The target was a tetratricopeptide repeat protein from Paramecium.

Target sequence: MIGKYNDAIIWADKALTRNSKHVNLLYSKADSLKMLGNYNDAIMWADKALMIDQKHVNSLFTKGDSLRMLRQYHEALKLLEQALNFDPNNVFSLYTKGACLQQLSNYSEAIVYYNKAILINPNFQLSKYQKTECEKQLNKKWWWQK

Starting binder sequence: MLTKDEKERIAWGVEAIENGEFFPAYSFYFDEDVSEEIAKAFRKLRKKYRSKSPEEREELIKEFMQ

Structure prediction before any mutation:
Amino acid sequence: MIGKYNDAIIWADKALTRNSKHVNLLYSKADSLKMLGNYNDAIMWADKALMIDQKHVNSLFTKGDSLRMLRQYHEALKLLEQALNFDPNNVFSLYTKGACLQQLSNYSEAIVYYNKAILINPNFQLSKYQKTECEKQLNKKWWWQK
Amino acid sequence: MLTKDEKERIAWGVEAIENGEFFPAYSFYFDEDVSEEIAKAFRKLRKKYRSKSPEEREELIKEFMQ
Repeated sequence: MIGKYNDAIIWADKALTRNSKHVNLLYSKADSLKMLGNYNDAIMWADKALMIDQKHVNSLFTKGDSLRMLRQYHEALKLLEQALNFDPNNVFSLYTKGACLQQLSNYSEAIVYYNKAILINPNFQLSKYQKTECEKQLNKKWWWQK
Repeated sequence: MLTKDEKERIAWGVEAIENGEFFPAYSFYFDEDVSEEIAKAFRKLRKKYRSKSPEEREELIKEFMQ
């Protein structure tokens, strides 16, 4: 038992001395896999980064967005809310939360998060496009009620 | 032909890289680990995006997503 705890401490110390660079490499792998459409592998690599740094916002975001692409919207929202708890101004987490809500047909709530993303970074044109798509859905309801 | 999800991924990658909001590894992995169709679309959109004003970028993304 004693040697087991010492080995775990030594391993943890080695991980901490390499932490920032190692976490970013694991995160970069996860995010690239997500961009390739390899969402399950992206989640696995994001989890490796989160094992080292449980508060790593970009890894929480990457896992959440991968879950969204797997159509697991409620699970995705859970991770994105954690990311936003640590960084409320993370534009990608705000956008992706909006995207989850949009897929759940919660268009008014989606617009709130798209507006937050636009306020933080007005150069992120994809948020403006998606907001407009949500507005079209809300305006469809008004149109046919005439 | 690119799917709506593929277009979103491409547009997002371009905006993240060009607006400095994201780790540059996107470009590296995009060039090495994607289909040729996705890689060409990514490079073409990125080149156009980089050369345009913010107003022109908004229209470029709107057109690309359609």

All structures and effects on binding described here were predicted by computation, and none was measured.

The first step made the substitution Asp31→Arg in the binder's second helix. The variant was superior to the starting design by the score and became the baseline. Neither side chain made a lasting contact with the target, although the backbone of binder Pro54 gained a hydrogen bond to target Gln125. The charge reversal may have acted indirectly, but the local contacts did not explain the gain.

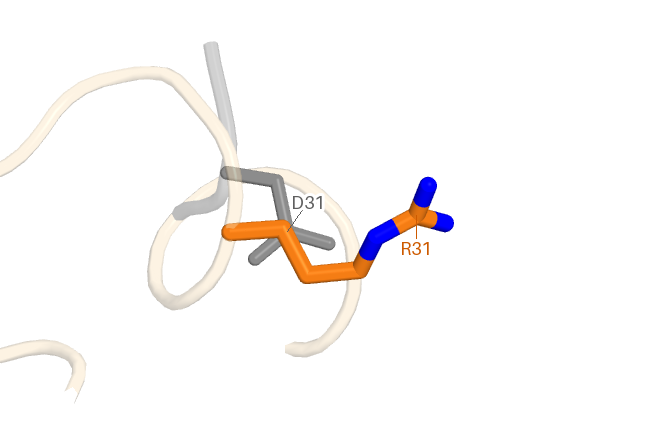
Binder Asp31→Arg, with the old side chain gray and the new one orange; target residues, blue in the close-ups, are too distant to appear here. Only one of the repeated predictions is pictured each time, with dashes for its possible hydrogen bonds; the text follows the consensus of the predictions, so the two can differ.

Step two combined Glu15→Asn with Ile61→Glu and was far inferior by the score. In the baseline, binder Glu15 hydrogen-bonded to the backbone of target Gln125 and Leu126, while binder Ile61 lay against those same residues. The variant could not be placed reliably and was dropped. Removing a carboxylate from backbone partners or putting a charge beside a leucine could each have been costly.

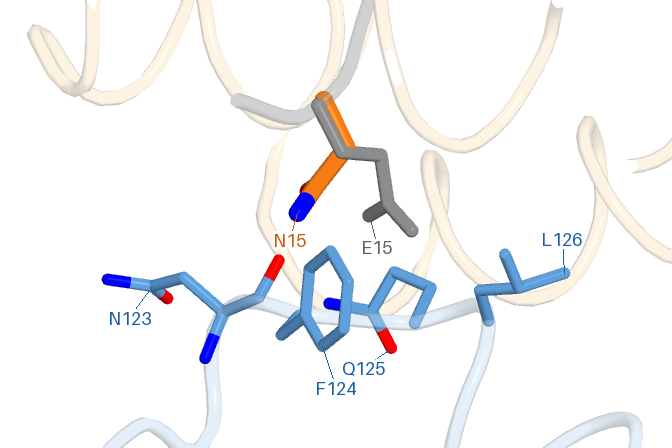
Binder Glu15→Asn, overlaid on the earlier pose, with target Asn123, Phe124, Gln125 and Leu126.

Glu8→Tyr and Phe23→Arg came next, and the score judged the pair far inferior. Binder Glu8, in the first helix, had formed a salt bridge with target Arg68 and a hydrogen bond to target Tyr95. The tyrosine still rested on Tyr95 and hydrogen-bonded to Arg68, but could not supply the charge pairing. Binder Arg23 only grazed the target. The lost salt bridge was a plausible cause, and neither substitution was kept.

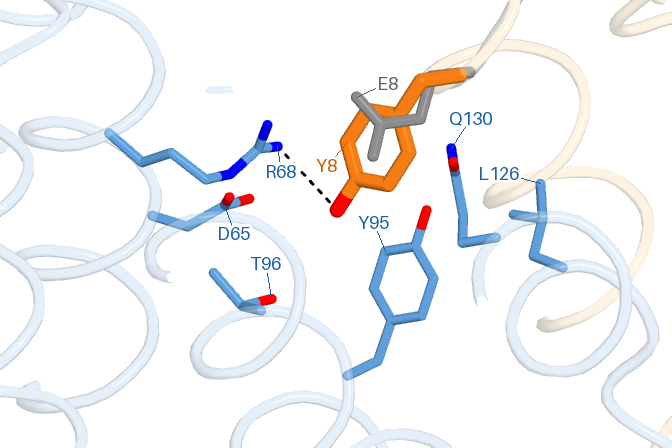
Binder Glu8→Tyr among target residues including Arg68, Tyr95 and Leu126.

Step four tested Glu8→Ile alone, which proved far inferior and was rejected. No dependable binding arrangement emerged. Isoleucine can offer neither a charge to target Arg68 nor a side-chain hydrogen bond to target Tyr95, so this isolated change suggested that the glutamate's polar interactions helped anchor the first helix.

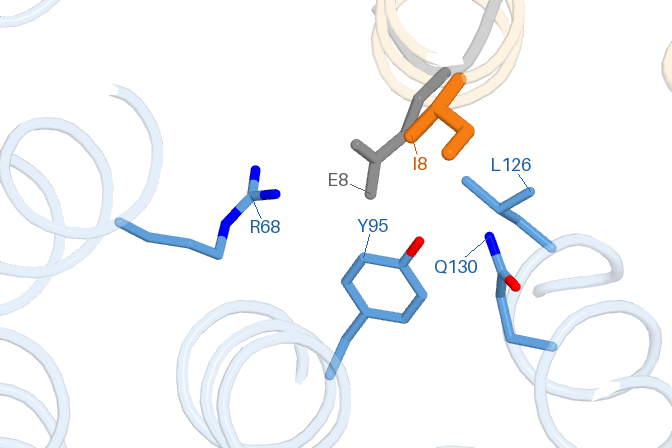
Binder Glu8→Ile with target Arg68, Tyr95, Leu126 and Gln130.

Arg57→Ser, in the binder's fourth helix, was also far inferior by the score, and the arginine stayed. It had only brushed target Gln125, yet without it the binder had no well-defined position on the target. So slight a contact did not account for so large a loss.

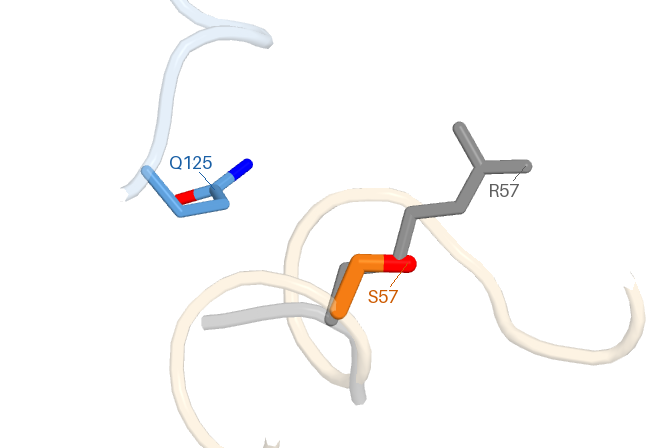
Binder Arg57→Ser, superimposed on the earlier pose, beside target Gln125.

Step six paired Glu15→Asp with Ala25→Gly, giving a superior design that became the baseline. The shorter aspartate preserved the packing against target Phe124 and Gln125 and the hydrogen bonds to the Gln125 and Leu126 backbone. Where binder Ala25 had made no stable contact, the glycine backbone now hydrogen-bonded to target Asp31, perhaps because losing the methyl group allowed a closer approach. Binder Phe23 also reached target Met35, and binder Tyr49 and Arg57 settled against target Gln125. The credit could not be divided between the two substitutions.

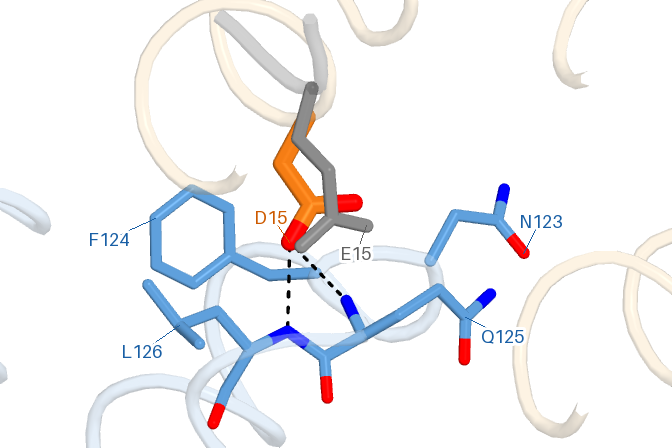
Binder Glu15→Asp with target Asn123, Phe124, Gln125 and Leu126.

With Gly25→Gln and Met65→Thr, the design was far inferior, leaving the baseline as it was. Its placement was too uncertain to read new contacts. Glutamine added bulk where the binder backbone met target Asp31. Threonine, short and β-branched, was probably a poor replacement for a helical methionine that had reached target Leu126 and Tyr129. Either could have done the damage.

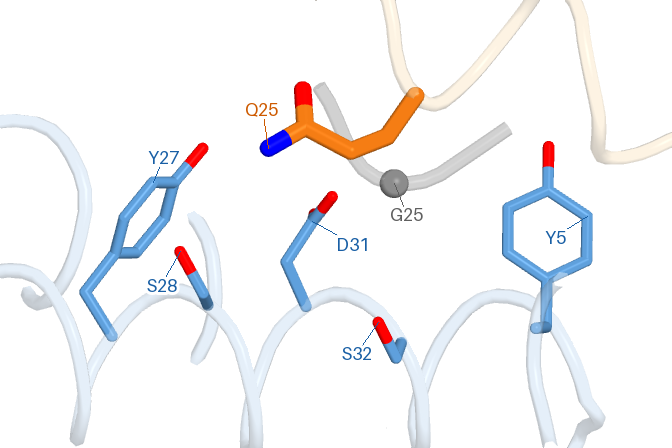
Binder Gly25→Gln near target Tyr5, Tyr27, Ser28, Asp31 and Ser32.

Step eight introduced Phe28→Val and Asp33→Glu. This variant was superior by the score, and both were carried forward. Binder Phe28 had found no consistent partner on the target, whereas the valine nestled against target Ser32 and Leu36. Binder residue 33, in a loop, merely skimmed Leu36 before and after. The contacts thus pointed to a compact hydrophobic group fitting this target helix better than a ring, though the valine was never tested alone.

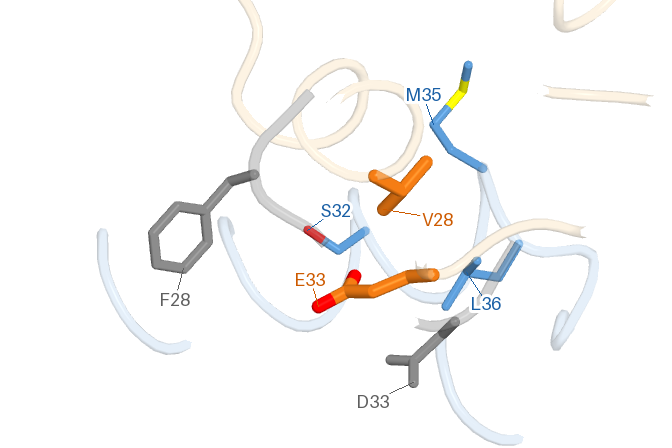
Binder Phe28→Val and Asp33→Glu, with the old binder overlaid on the new pose, beside target Ser32, Met35 and Leu36.

Val28→Lys together with Ile61→Pro was far inferior and was discarded. The model gave no trustworthy complex. Lysine brought a charge to the position facing target Leu36, and proline, which lacks a backbone amide hydrogen, probably disturbed the fourth helix where it met target Gln125 and Leu126.

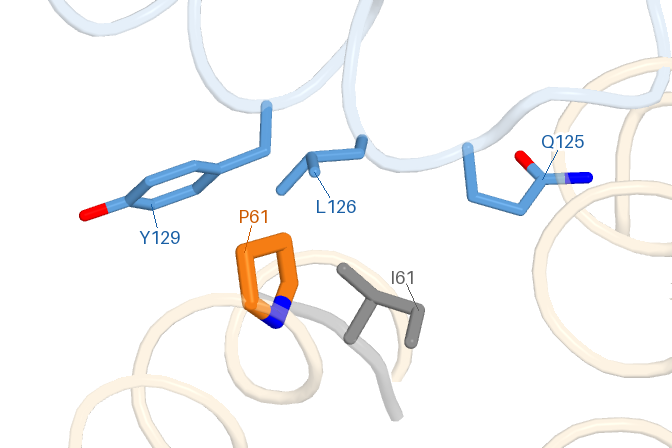
Binder Ile61→Pro, placed on the earlier pose, with target Gln125, Leu126 and Tyr129.

In step ten, Gly25→His and Val34→Ile yielded an inferior design, which was not retained. The histidine lay against target Tyr27, Ser28 and Asp31 and hydrogen-bonded to Asp31, while the isoleucine reached target Leu36. Several binder neighbours gained contacts too. However, binder Pro24 lost its seat on target Tyr27 and Ser28, and binder Phe23 left target Met35. The histidine seemed to make its contacts at the expense of the existing fit.

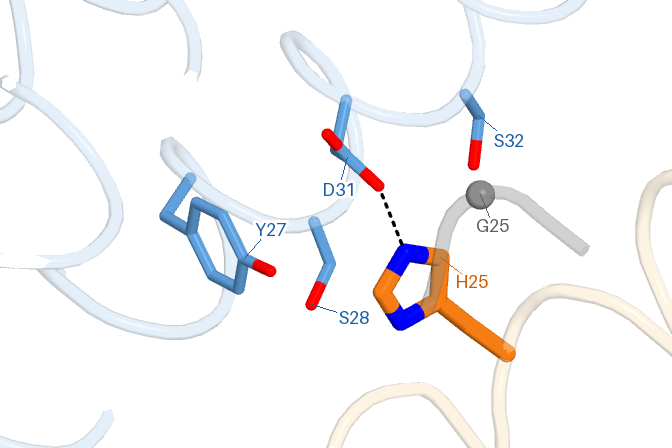
Binder Gly25→His, with the old binder superimposed on the new pose, near target Tyr27, Ser28, Asp31 and Ser32.

Three substitutions entered at step eleven: Trp12→Phe, Ala16→Met and Glu21→Tyr. Superior by the score, the result took over as the baseline. Binder Phe12 kept the tryptophan's contacts with target Phe92, Phe124 and Leu126 and traded target Phe61 for Tyr95. Binder Met16 spanned Phe92 and Phe124, where alanine had reached only the former. Binder Tyr21 gave up a hydrogen bond to target Asn121 for one to the backbone of target Ile120, and covered Val91, Phe92 and Asn121. Together they probably buried this aromatic patch more fully, although no single change could be credited.

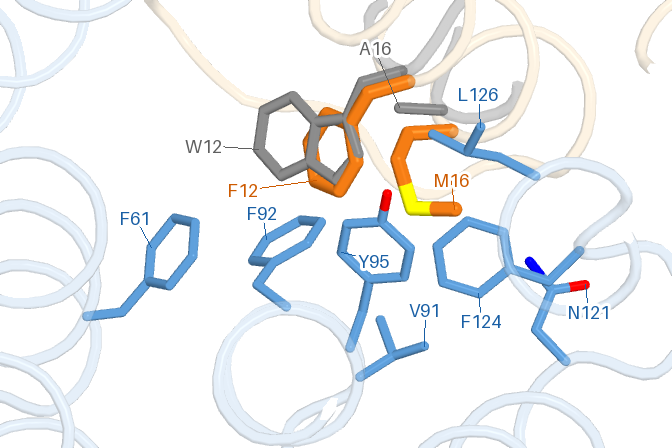
Binder Trp12→Phe and Ala16→Met among target residues including Phe61, Phe92, Tyr95, Phe124 and Leu126.

The combination of Pro24→Asp, Ser27→Pro and Gln66→Ile was far inferior and was set aside. Binder Pro24 had rested on target Tyr27, Ser28 and Asp31, but the aspartate made only glancing contact, and the other two new residues had no regular target partner. Binder Gly25 lost its hydrogen bond to target Asp31, and binder Val28 left target Leu36. Removing a proline from the start of the second helix and inserting one further along may have unseated that segment.

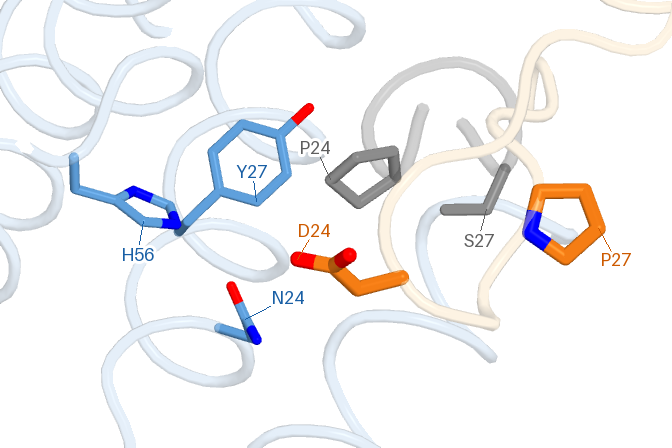
Binder Pro24→Asp and Ser27→Pro, with the old binder overlaid on the new pose, near target Asn24, Tyr27 and His56.

Step thirteen, Phe23→Leu with Ser53→Thr, came out superior, and both loop substitutions joined the baseline. The leucine held on to target Phe92 but lacked the phenylalanine's contact with target Met35. Binder residue 53 had no sustained target contact in either form, and binder Asn19 lost a hydrogen bond to the backbone of target Asn123. These contacts left the improvement unexplained.

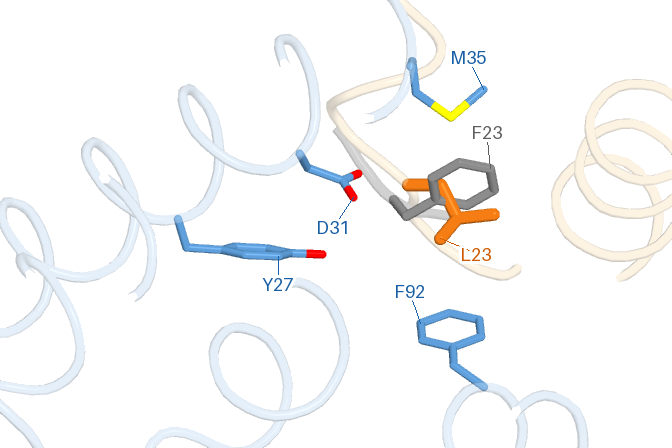
Binder Phe23→Leu with target Tyr27, Asp31, Met35 and Phe92.

Tyr21→Glu and Gly25→Ala restored two starting residues. By the score this was inferior, so the baseline stood. The glutamate still touched target Val91 and Phe92 but not Asn121. The alanine pressed against target Asp31 and Ser32 in place of the glycine's backbone hydrogen bond, and binder Pro24 slipped off target Ser28. Binder Asn19 and Val34 picked up contacts, evidently without compensating. Even a methyl group may have been too much at position 25, though losing the tyrosine could also have mattered.

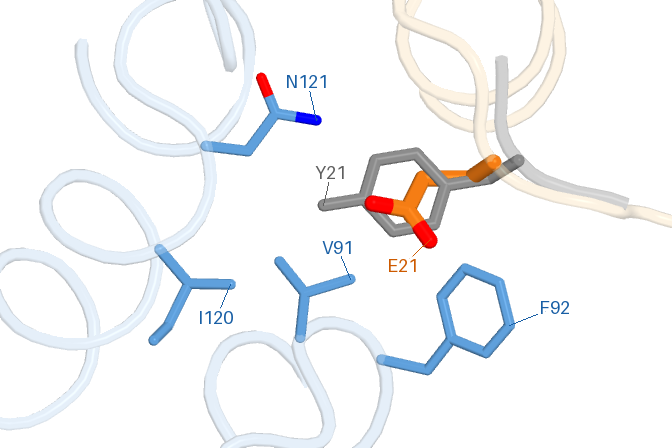
Binder Tyr21→Glu with target Val91, Phe92, Ile120 and Asn121.

Step fifteen brought Met16→Lys and Glu58→His, an inferior pairing that was not adopted. The lysine lay along target Val91, Phe92 and Phe124, and the histidine made firmer contact with target Lys128 than the glutamate had. Binder Asn19 also gained contacts, but binder Phe12 lost target Phe124 and binder Tyr21 lost target Asn121. A charged group in the aromatic patch may have loosened the surrounding packing.

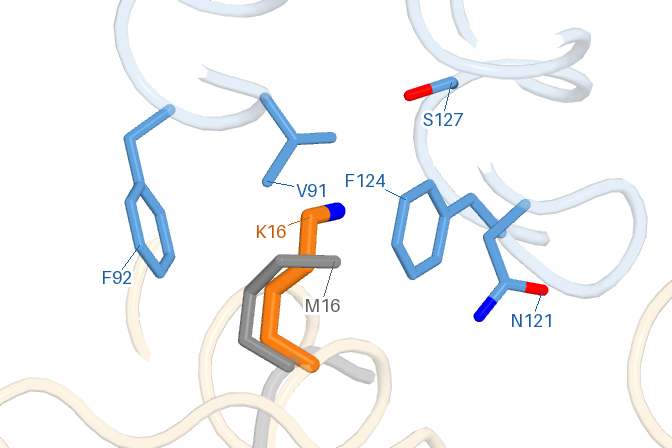
Binder Met16→Lys with target Val91, Phe92, Asn121, Phe124 and Ser127.

A variant carrying Arg9→Val, Pro24→Leu and Gly25→Ser was far inferior by the score and went no further. In the baseline these binder positions had supplied, respectively, packing against target Met35, packing against target Tyr27 and Ser28, and the hydrogen bond to target Asp31. Without a credible model of the new complex, the loss could not be traced to any one of them.

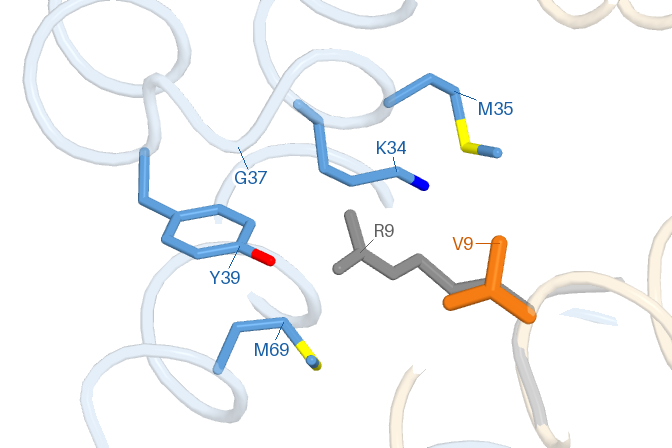
Binder Arg9→Val, overlaid on the earlier pose, near target residues including Lys34, Met35, Tyr39 and Met69.

Step seventeen made Glu8→Phe, Gly25→Tyr and Met65→Phe. The design was far inferior, and the baseline was kept. Binder Phe8 leaned on target Tyr95 and Leu126 but forfeited the glutamate's salt bridge and hydrogen bond. Binder Tyr25 scarcely reached target Ser32 and lacked the bond to Asp31, while binder Asp5 lost target Met69 and Arg71. Binder Phe65 preserved the contacts with target Leu126 and Tyr129, making the other two substitutions the likelier causes.

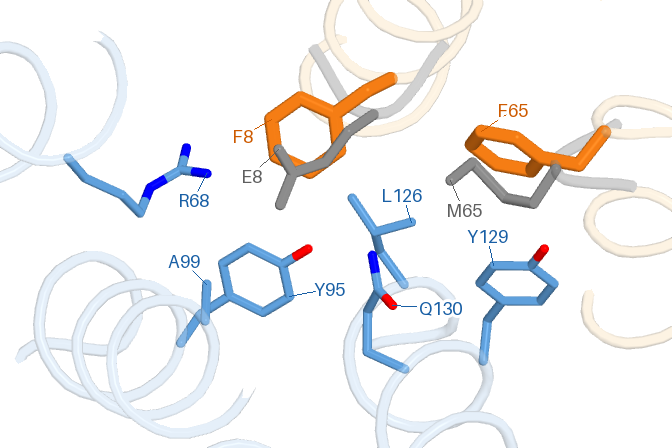
Binder Glu8→Phe and Met65→Phe among target residues including Arg68, Tyr95, Leu126 and Tyr129.

The best design was therefore the one from step thirteen, far superior to the start by the score and with a confidently predicted interface. It carried Trp12→Phe, Glu15→Asp, Ala16→Met, Glu21→Tyr, Phe23→Leu, Ala25→Gly, Phe28→Val, Asp31→Arg, Asp33→Glu and Ser53→Thr.

Final binder sequence: MLTKDEKERIAFGVDMIENGYFLPGYSVYFREEVSEEIAKAFRKLRKKYRSKTPEEREELIKEFMQ

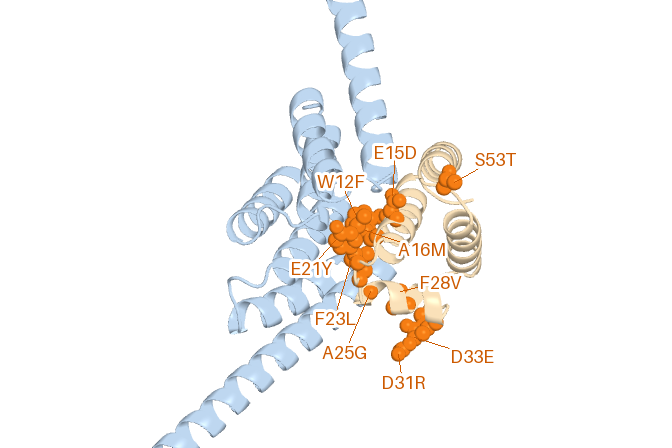
The whole final complex, with the target pale blue, the binder pale orange and side chains that differ from the start as orange spheres.

Overall, the predictions favored a binder that covered the target's patch around Phe92 and Phe124 with uncharged aromatic and aliphatic side chains, here Phe12, Met16, Tyr21 and Leu23. Two binder acids flanked that cluster: Glu8, paired with target Arg68 and Tyr95, and Asp15, bonded to the backbone of target Gln125 and Leu126. Along the target helix bearing Asp31, the preference was for compact binder residues, with proline at 24, glycine at 25 and valine at 28. Hydrophobic binder Ile61 and Met65 covered the region of target Leu126 and Tyr129.

The predictions most directly disfavored losing the acid at binder position 8 or exchanging Arg57 for serine. Less certainly, because the changes came in combination, they also argued against any side chain at binder position 25, a neutral residue at 15, charges at 16, 28 or 61, and new prolines within the contacting helices.